# A minibinder for a peptidoglycan binding-like domain

The target is a peptidoglycan binding-like domain-containing protein from Bacilli.

Target sequence: MKSEVIKKEPLFKNNGDPIIKAIQKTLNSRYNAKLDVDGLYKTKMKTALIKGLQTELNKQFKVGLDVDGKWGTKTKAAVRNVRKGTKGNITYIVQAMLYIKAYNPKGVDGHFGDGTESAVRAFQRANRLDVDGIVGKTTFAKLFGS

Starting binder sequence: MKKKKEFLSLVDSFLSKIDEVKSEDALMKMMNRVDNEFDKVIGEDDDPEAAAAYEEAMLKFAKKMERLEKQ

Structure prediction before any mutation:
Amino acid sequence: MKSEVIKKEPLFKNNGDPIIKAIQKTLNSRYNAKLDVDGLYKTKMKTALIKGLQTELNKQFKVGLDVDGKWGTKTKAAVRNVRKGTKGNITYIVQAMLYIKAYNPKGVDGHFGDGTESAVRAFQRANRLDVDGIVGKTTFAKLFGS
Amino acid sequence: MKKKKEFLSLVDSFLSKIDEVKSEDALMKMMNRVDNEFDKVIGEDDDPEAAAAYEEAMLKFAKKMERLEKQ
């Protein structure tokens, strides 16, 4: 009689994920993302993360990207390696996307430490990438392009 | 055993082969190697020759990515 299909819902549907809330606040403050601070991952949040990345690439490397929130060819080409010891806003954005994809970096703080390296290795393994703990162009593409 | 010399040789090889690359996946793997070898050279100090070679590789990579996307 009952034939309901059980769909997998976002983990913190009713109360929102406190870490996602913190990320939303940061994206609003740093990049004027105008996200609802509800702790729920939605399409607008991925767009905001990509816009943040494009903003940082322009600022740090003068690459002249359109800040359009699209994972396009110019954005794919402009990313630089992020690895253990790297600090800054691009590391923050990588950690945020790792967390969103359920690869807990043990902090979303802009400091690429052991927890982030472990999360990157796990993500790389799951996506059949070279497991080197370095977020290079192929790992960026899997994080942001899917 | 100089990491700079190894990197510059890798960039020369990359530039000589890039026009023949036919897939985005192959191109991305080639550029990942260039990126990783550049990291080993840069360390704590600037190296203008290595930086210039890296920027040339990045430019050619970006243009090739665009060409592959259109095909």

All structures here are computer models, and their effects on binding are predicted rather than measured.

## Helix 2 and the target's Lys137 and Thr138

Step 1 combines N32D, F61Y and E69Q, which are predicted to weaken the association greatly relative to the starting design. On binder helix 2, Asn32 hydrogen-bonds to the target's Thr138 and Lys137 backbone. Asp32 keeps these bonds and adds the Thr138 backbone and packing on Gly136. On helix 3, Tyr61 lies against the target's Ala77 and Lys137 as Phe61 does, while Gln69 loses Glu69's hydrogen bond to the target's Thr73. That loss may matter, but the three effects cannot be separated. The starting sequence remains the working design.

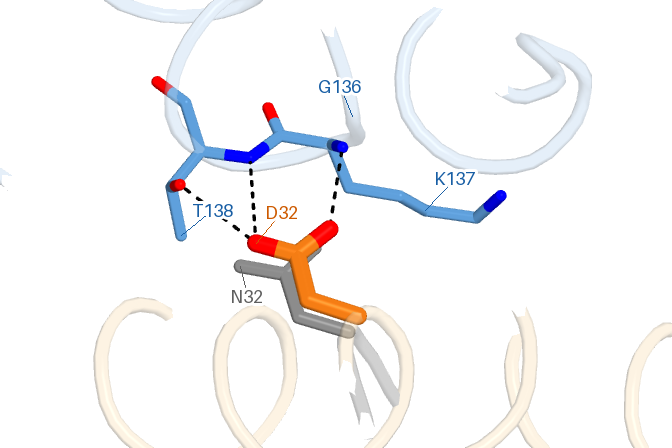
N32D beside the target's Gly136, Lys137 and Thr138, with the old side chain in gray, the new one in orange and target residues in blue. Throughout, dashed lines are the polar contacts of just the one model drawn; the description keeps to bonds found in a majority of the models.

In step 2, the M28L variant's predicted affinity increases greatly, and it becomes the working design. Met28 rests on the target's Lys137, whereas the shorter, branched leucine only grazes Lys76, Lys137, Thr138 and Ala141. Elsewhere, the binder's Glu24 and Asn32 gain packing on the target's Lys76 and Thr138, respectively, and its Asn36 gains a hydrogen bond to Asp132. The binder's Glu55 loses a salt bridge to the target's Arg80, and Met58 loses packing on Ala78 and Arg80. Leucine may help helix 2 settle into place, though its own light contacts do not explain the gain.

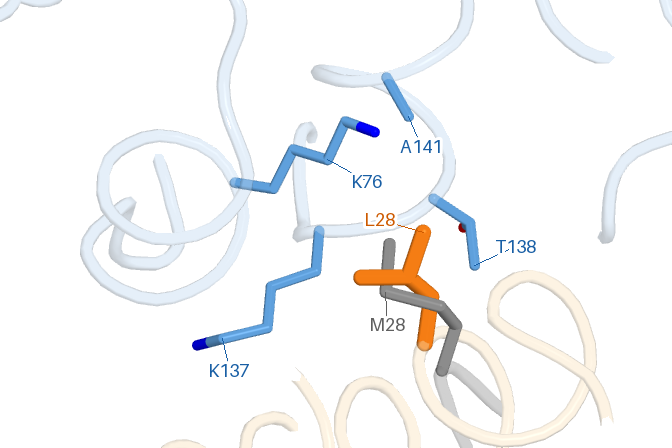
M28L with the target's Lys76, Lys137, Thr138 and Ala141.

For step 3, with N32S, M58N and E69R, the affinity prediction points sharply down, and the mutations are dropped. The variant has no reliable docked position, so we can reason only from the old contacts. Serine may be too short to replace Asn32's bond to the target's Lys137 backbone. Asparagine makes position 58, near the target's Arg80, polar, and arginine reverses the charge of Thr73's binder partner, Glu69.

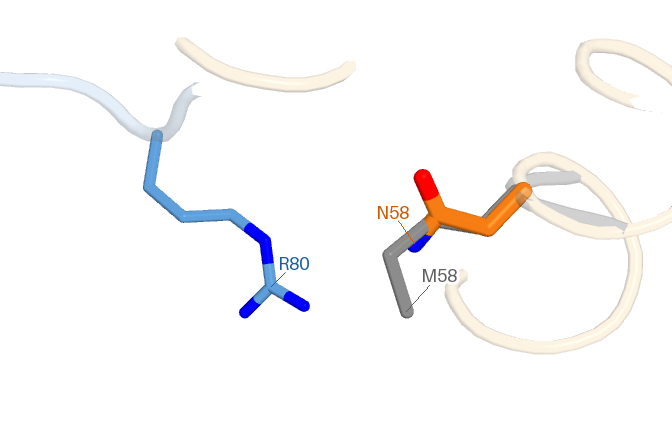
M58N near the target's Arg80, with the variant laid onto the earlier design's pose.

## The binder's Asp35 and its surroundings

Relative to the working design, step 4's L28F, D35K and M65E are expected to weaken the association greatly. The model cannot place this binder with confidence. Its Asp35 normally forms a salt bridge with the target's Lys137, so a lysine here would set like charges together. Phenylalanine also adds bulk at 28, and glutamate puts a charge where Met65 lies against the target's Thr73 and Lys76. None is kept.

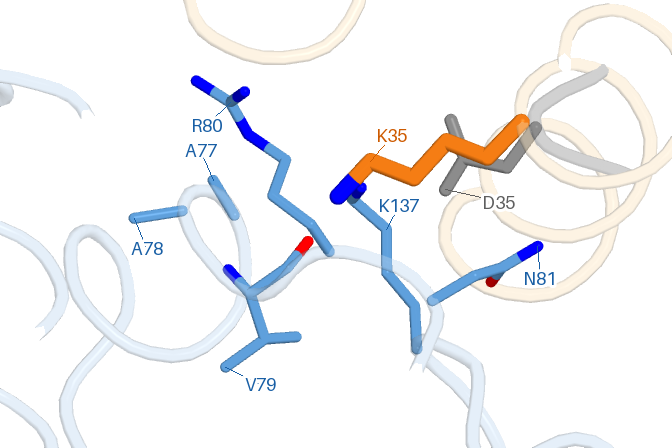
D35K among the target's Ala77 to Asn81 and Lys137, with the variant overlaid on the earlier pose.

Step 5 tests D35S, D39S and E69T. The variant's computed affinity falls steeply, and it is set aside with no trustworthy pose. The binder's Asp39 pairs with the target's Arg83 and hydrogen-bonds to Asn81, while Asp35 pairs with Lys137. Serine can form hydrogen bonds but not salt bridges. With Glu69 replaced too, three negative charges disappear opposite a basic surface, a plausible cause of the decline.

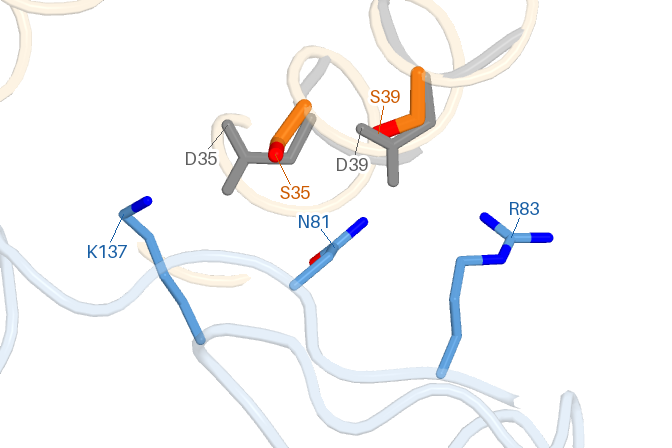
D39S and D35S by the target's Asn81, Arg83 and Lys137, with the variant overlaid on the earlier pose.

Step 6 pairs N32V with E66D, and predicted affinity is much lower. Val32 sits against the target's Lys137 and Thr138, but its hydrocarbon side chain cannot make asparagine's backbone hydrogen bond. The binder's Asn36 also loses its bond to the target's Asp132. Glu66 only brushes the target's Thr73 and Lys74, and Asp66 just Thr73, so position 32 seems the likelier cause. The working design stays.

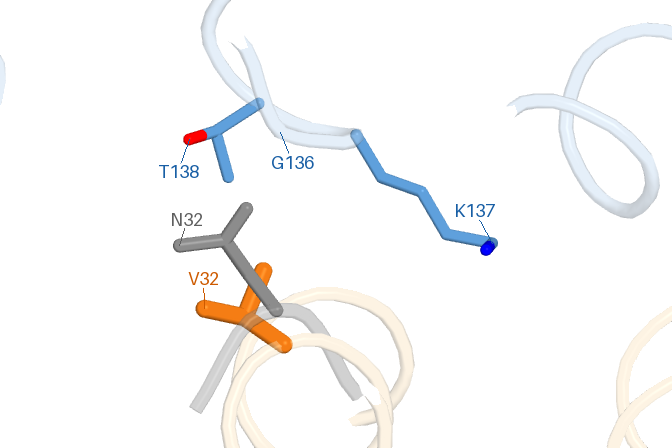
N32V against the target's Gly136, Lys137 and Thr138.

In step 7, D35P and F61Y are predicted to leave the association far weaker than the working design's, and both are discarded. No dependable pose emerges. Proline removes the salt bridge to the target's Lys137 and, lacking a backbone NH, may distort helix 2. Tyrosine adds a hydroxyl to the ring that meets the target's Ala77 and Lys137. F61Y also appears in step 1, but neither step isolates it.

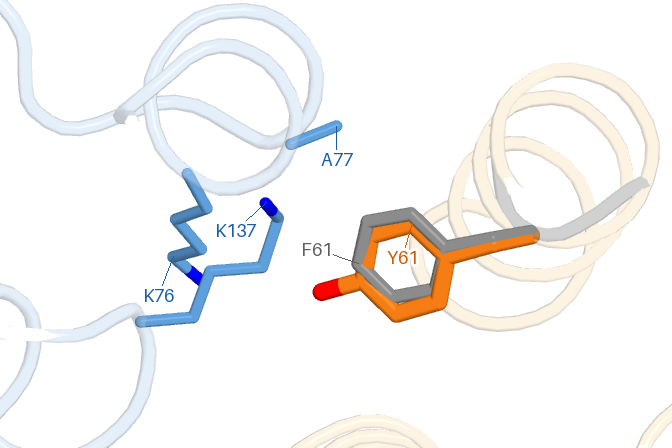
F61Y near the target's Lys76, Ala77 and Lys137, with the variant overlaid on the earlier pose.

## Along the face of helix 2

Step 8 brings L28R and N36H, and the variant's modelled affinity decreases greatly. Its placement is uncertain, and it is not kept. Arginine would bring positive charge close to the target's Lys76 and Lys137, where leucine is neutral. Histidine's ring may not reproduce the hydrogen bonds from the binder's Asn36 to the target's Asn81 and Asp132.

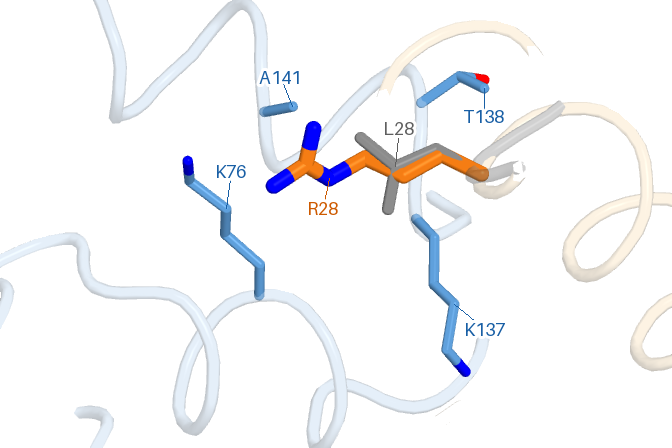
L28R near the target's Lys76, Lys137, Thr138 and Ala141, with the variant overlaid on the earlier pose.

With N36L and E69L in step 9, the affinity forecast drops sharply, so the working design stands. The model again finds no convincing arrangement. Leucine suits helices, but it cannot replace Asn36's hydrogen bonds to the target's Asn81 and Asp132, or Glu69's to Thr73. Losing polar contacts at both ends of the interface may explain the result.

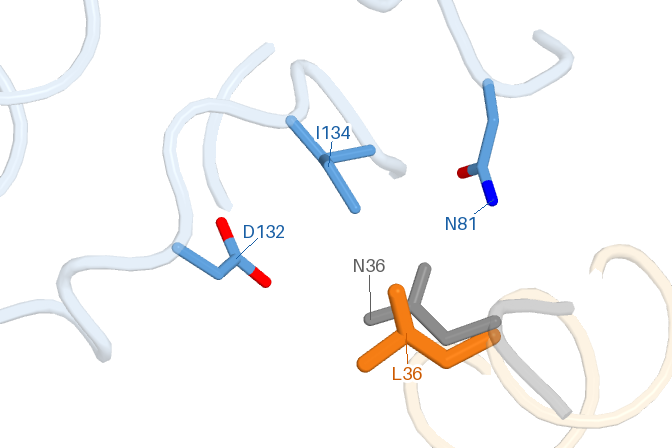
N36L with the target's Asn81, Asp132 and Ile134.

Against the working design, step 10's E24L, D35L and E66D greatly weaken the predicted association and are rejected. There is no reliable pose to inspect. The leucines remove the charges that pair the binder's Glu24 with the target's Lys76, and Asp35 with Lys137. These losses probably outweigh shortening the binder's peripheral Glu66.

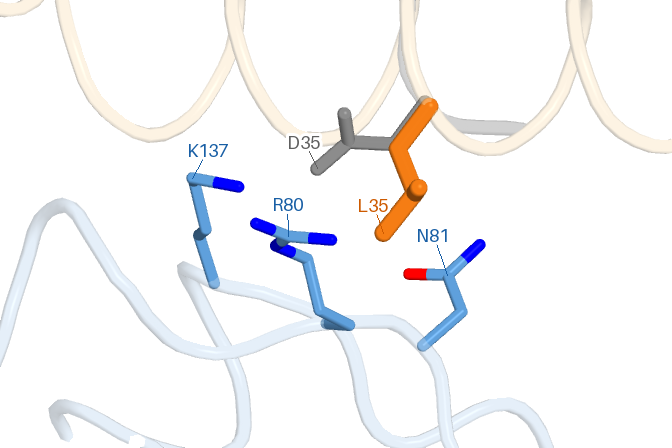
D35L near the target's Arg80, Asn81 and Lys137, with the variant overlaid on the earlier pose.

Step 11 makes L28E alone, and the variant's expected affinity decreases greatly. In place of leucine's light touches, Glu28 packs against the target's Gly136 and Lys137 and hydrogen-bonds to Thr138 and the backbone of Lys137 and Thr138. However, the binder now sits in a different pose, with Glu28 at the site Asn32 occupies in the working design. The carboxylate may be pulling the binder out of register, so new hydrogen bonds need not mean a better interface. Leu28 stays.

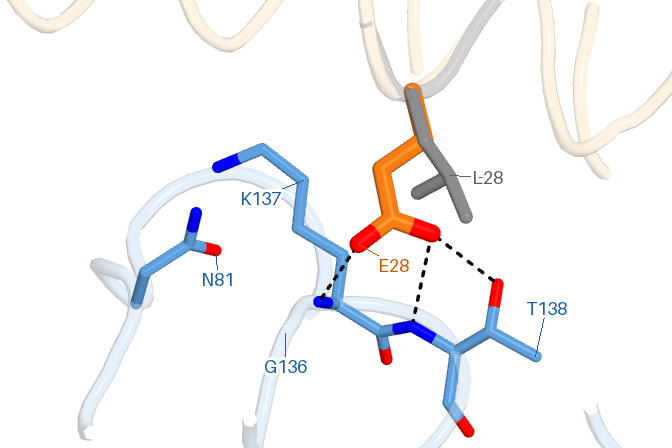
L28E with the target's Asn81, Gly136, Lys137 and Thr138, with the old binder laid onto the new pose.

For D39N in step 12, the affinity prediction is far lower, and Asp39 is retained. The variant cannot be docked confidently. Asparagine has nearly aspartate's shape and could in principle still hydrogen-bond to the target's Asn81, but it has no charge to pair with Arg83. Because this small change comes alone, it strongly suggests that the charge matters.

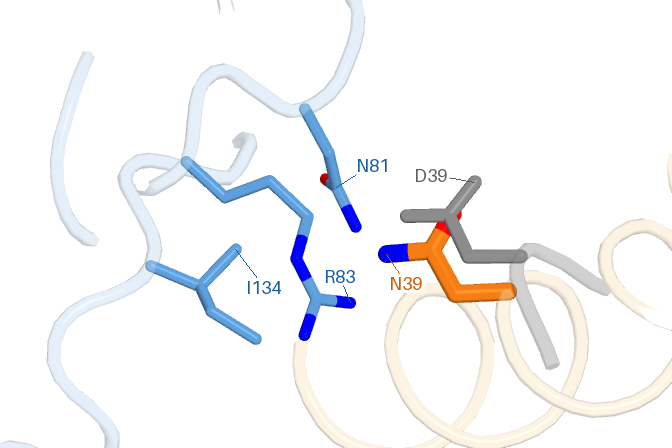
D39N beside the target's Asn81, Arg83 and Ile134.

## Where helices 2 and 3 meet the target

Step 13 combines N32D, D46P and M65L, which strengthen the predicted association relative to the working design. All three are carried forward. Asp32 keeps the bond to the target's Lys137 backbone, adds bonds to Thr138 and its backbone, and nestles against Gly136 to Thr138. A carboxylate is well suited to accepting bonds from backbone NH and hydroxyl groups. Pro46, like the aspartate it replaces, lies in a binder loop with no lasting target contact. Leu65 keeps methionine's contact with the target's Thr73 but not Lys76.

The binder's Met31, Tyr54 and Glu69 gain packing on the target's Ala77, Arg80 and Thr73, respectively, while Phe61 loses its contacts and Asn36 its bond to Asp132. No single mutation can take the credit. N32D is also part of step 1, so the accompanying residues evidently matter.

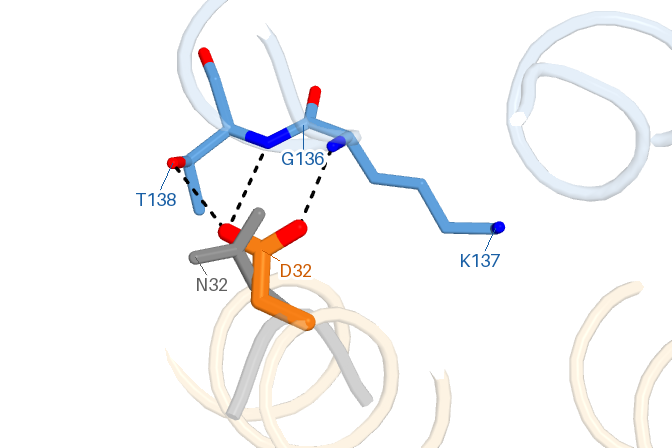
N32D at the target's Gly136, Lys137 and Thr138.

In step 14, the variant with N36L, A62R and E69M has much lower predicted affinity and is dropped. Leu36 trades a hydrogen bond to the target's Asn81 for packing on Ile134. Ala62 scarcely reaches the target's Thr73 and Ala77, whereas Arg62 presses on Ala77 and the like-charged Lys74. Met69 only skims the target's Thr73 and Lys76, losing Glu69's firmer contact with Thr73. The added packing apparently fails to offset the poorer polar match.

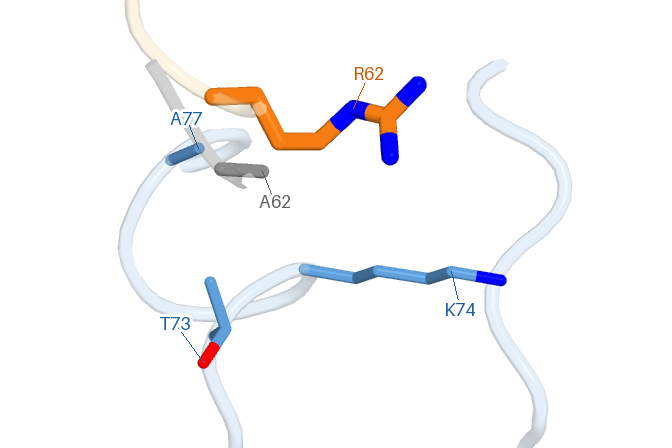
A62R facing the target's Thr73, Lys74 and Ala77.

Step 15 introduces D32E, L65Y and E66R, and the computed affinity is sharply down. The variant has no credible pose and is not adopted. Glutamate keeps the charge at 32, but its extra methylene may overshoot the target's Lys137 and Thr138 backbone. Near the target's Thr73, tyrosine may crowd Leu65's spot, and Arg66 brings positive charge toward a lysine-rich helix.

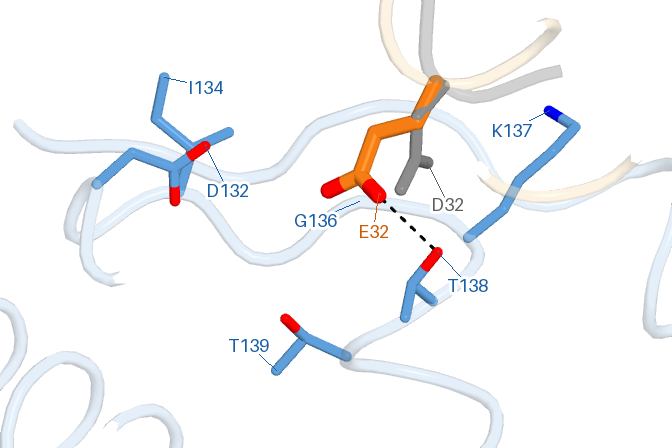
D32E with the target's Asp132, Ile134 and Gly136 to Thr139.

Compared with the working design, step 16's M31F and D39L are predicted to weaken the association greatly, and neither is kept. Phe31 retains Met31's contact with the target's Lys137 but loses Ala77. Leu39 rests on the target's Arg83 without the salt bridge or the bond to Asn81. The binder's Phe61 regains its packing and Glu69 its hydrogen bond to Thr73, while Asp32 and Tyr54 lose packing on Thr138 and Arg80, respectively. The result fits step 12's suggestion that position 39 needs its charge, though Phe31 may contribute.

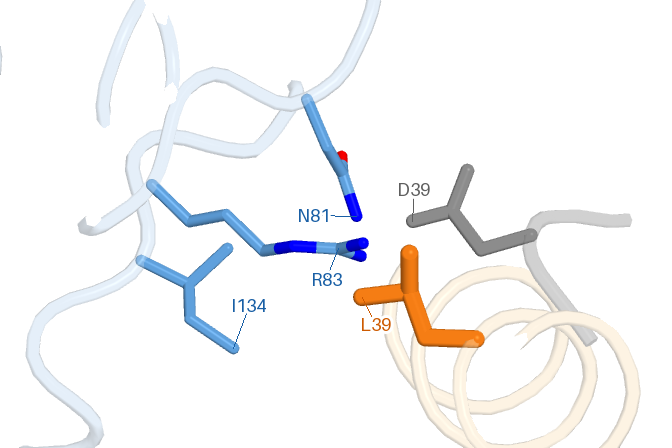
D39L with the target's Asn81, Arg83 and Ile134.

## Outside the contact surface

Step 17 makes K3Y and K64R. The variant's predicted affinity increases, and it becomes the working design. Neither position 3 on binder helix 1 nor position 64 on helix 3 touches the target consistently, before or after. The contacts do not explain this gain, which might reflect an indirect effect on the binder's fold.

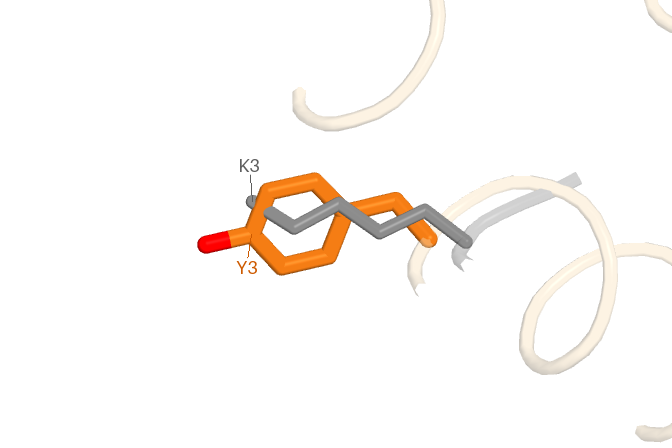
K3Y on the binder, with no target residue close enough to be drawn.

## What the target asks of a binder

The best design overall carries K3Y, M28L, N32D, D46P, K64R and M65L. Its interface is modelled with confidence, and it is predicted to bind far better than the starting design.

Final sequence: MKYKKEFLSLVDSFLSKIDEVKSEDALLKMMDRVDNEFDKVIGEDPDPEAAAAYEEAMLKFAKRLERLEKQ

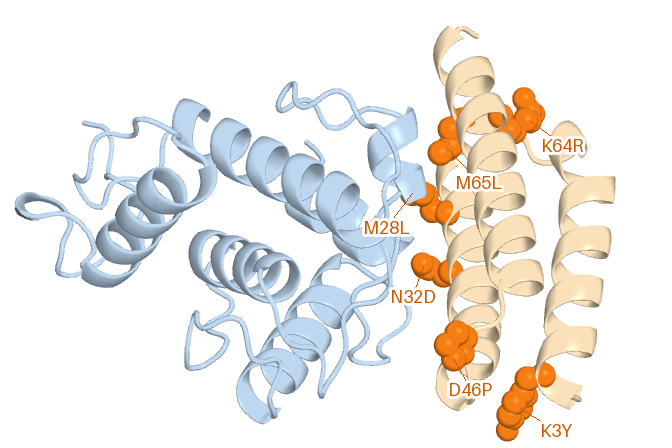
The whole final complex, with the target in pale blue, the binder in pale orange and side chains that differ from the start as orange spheres.

The predictions favor acidic binder residues facing the target's basic ones: Glu24 and Glu69 with Lys76, Asp35 with Lys137, and Asp39 with Arg83. Of these, only Asp39 is tested alone. They also favor short hydrogen-bonding side chains on helix 2, with aspartate or asparagine at 32 against the target's Lys137 and Thr138, and asparagine at 36 against Asn81.

Hydrophobic and aromatic residues complete the modelled interface. The binder's Leu28, the clearest single gain, rests on the target's Thr138, Met31 on Ala77 and Lys137, Met58 on Lys137, and Leu65 on Thr73. The binder's Tyr54 lies against the target's Arg80 and hydrogen-bonds to Lys137.

The predictions argue against neutralizing Asp39 or placing a charge at 28. Less directly, since these mutations come in groups, they discourage replacing Asp35 or Glu69, putting hydrophobic residues at 32 or 36, adding positive charge opposite the target's lysines, and introducing proline into helix 2.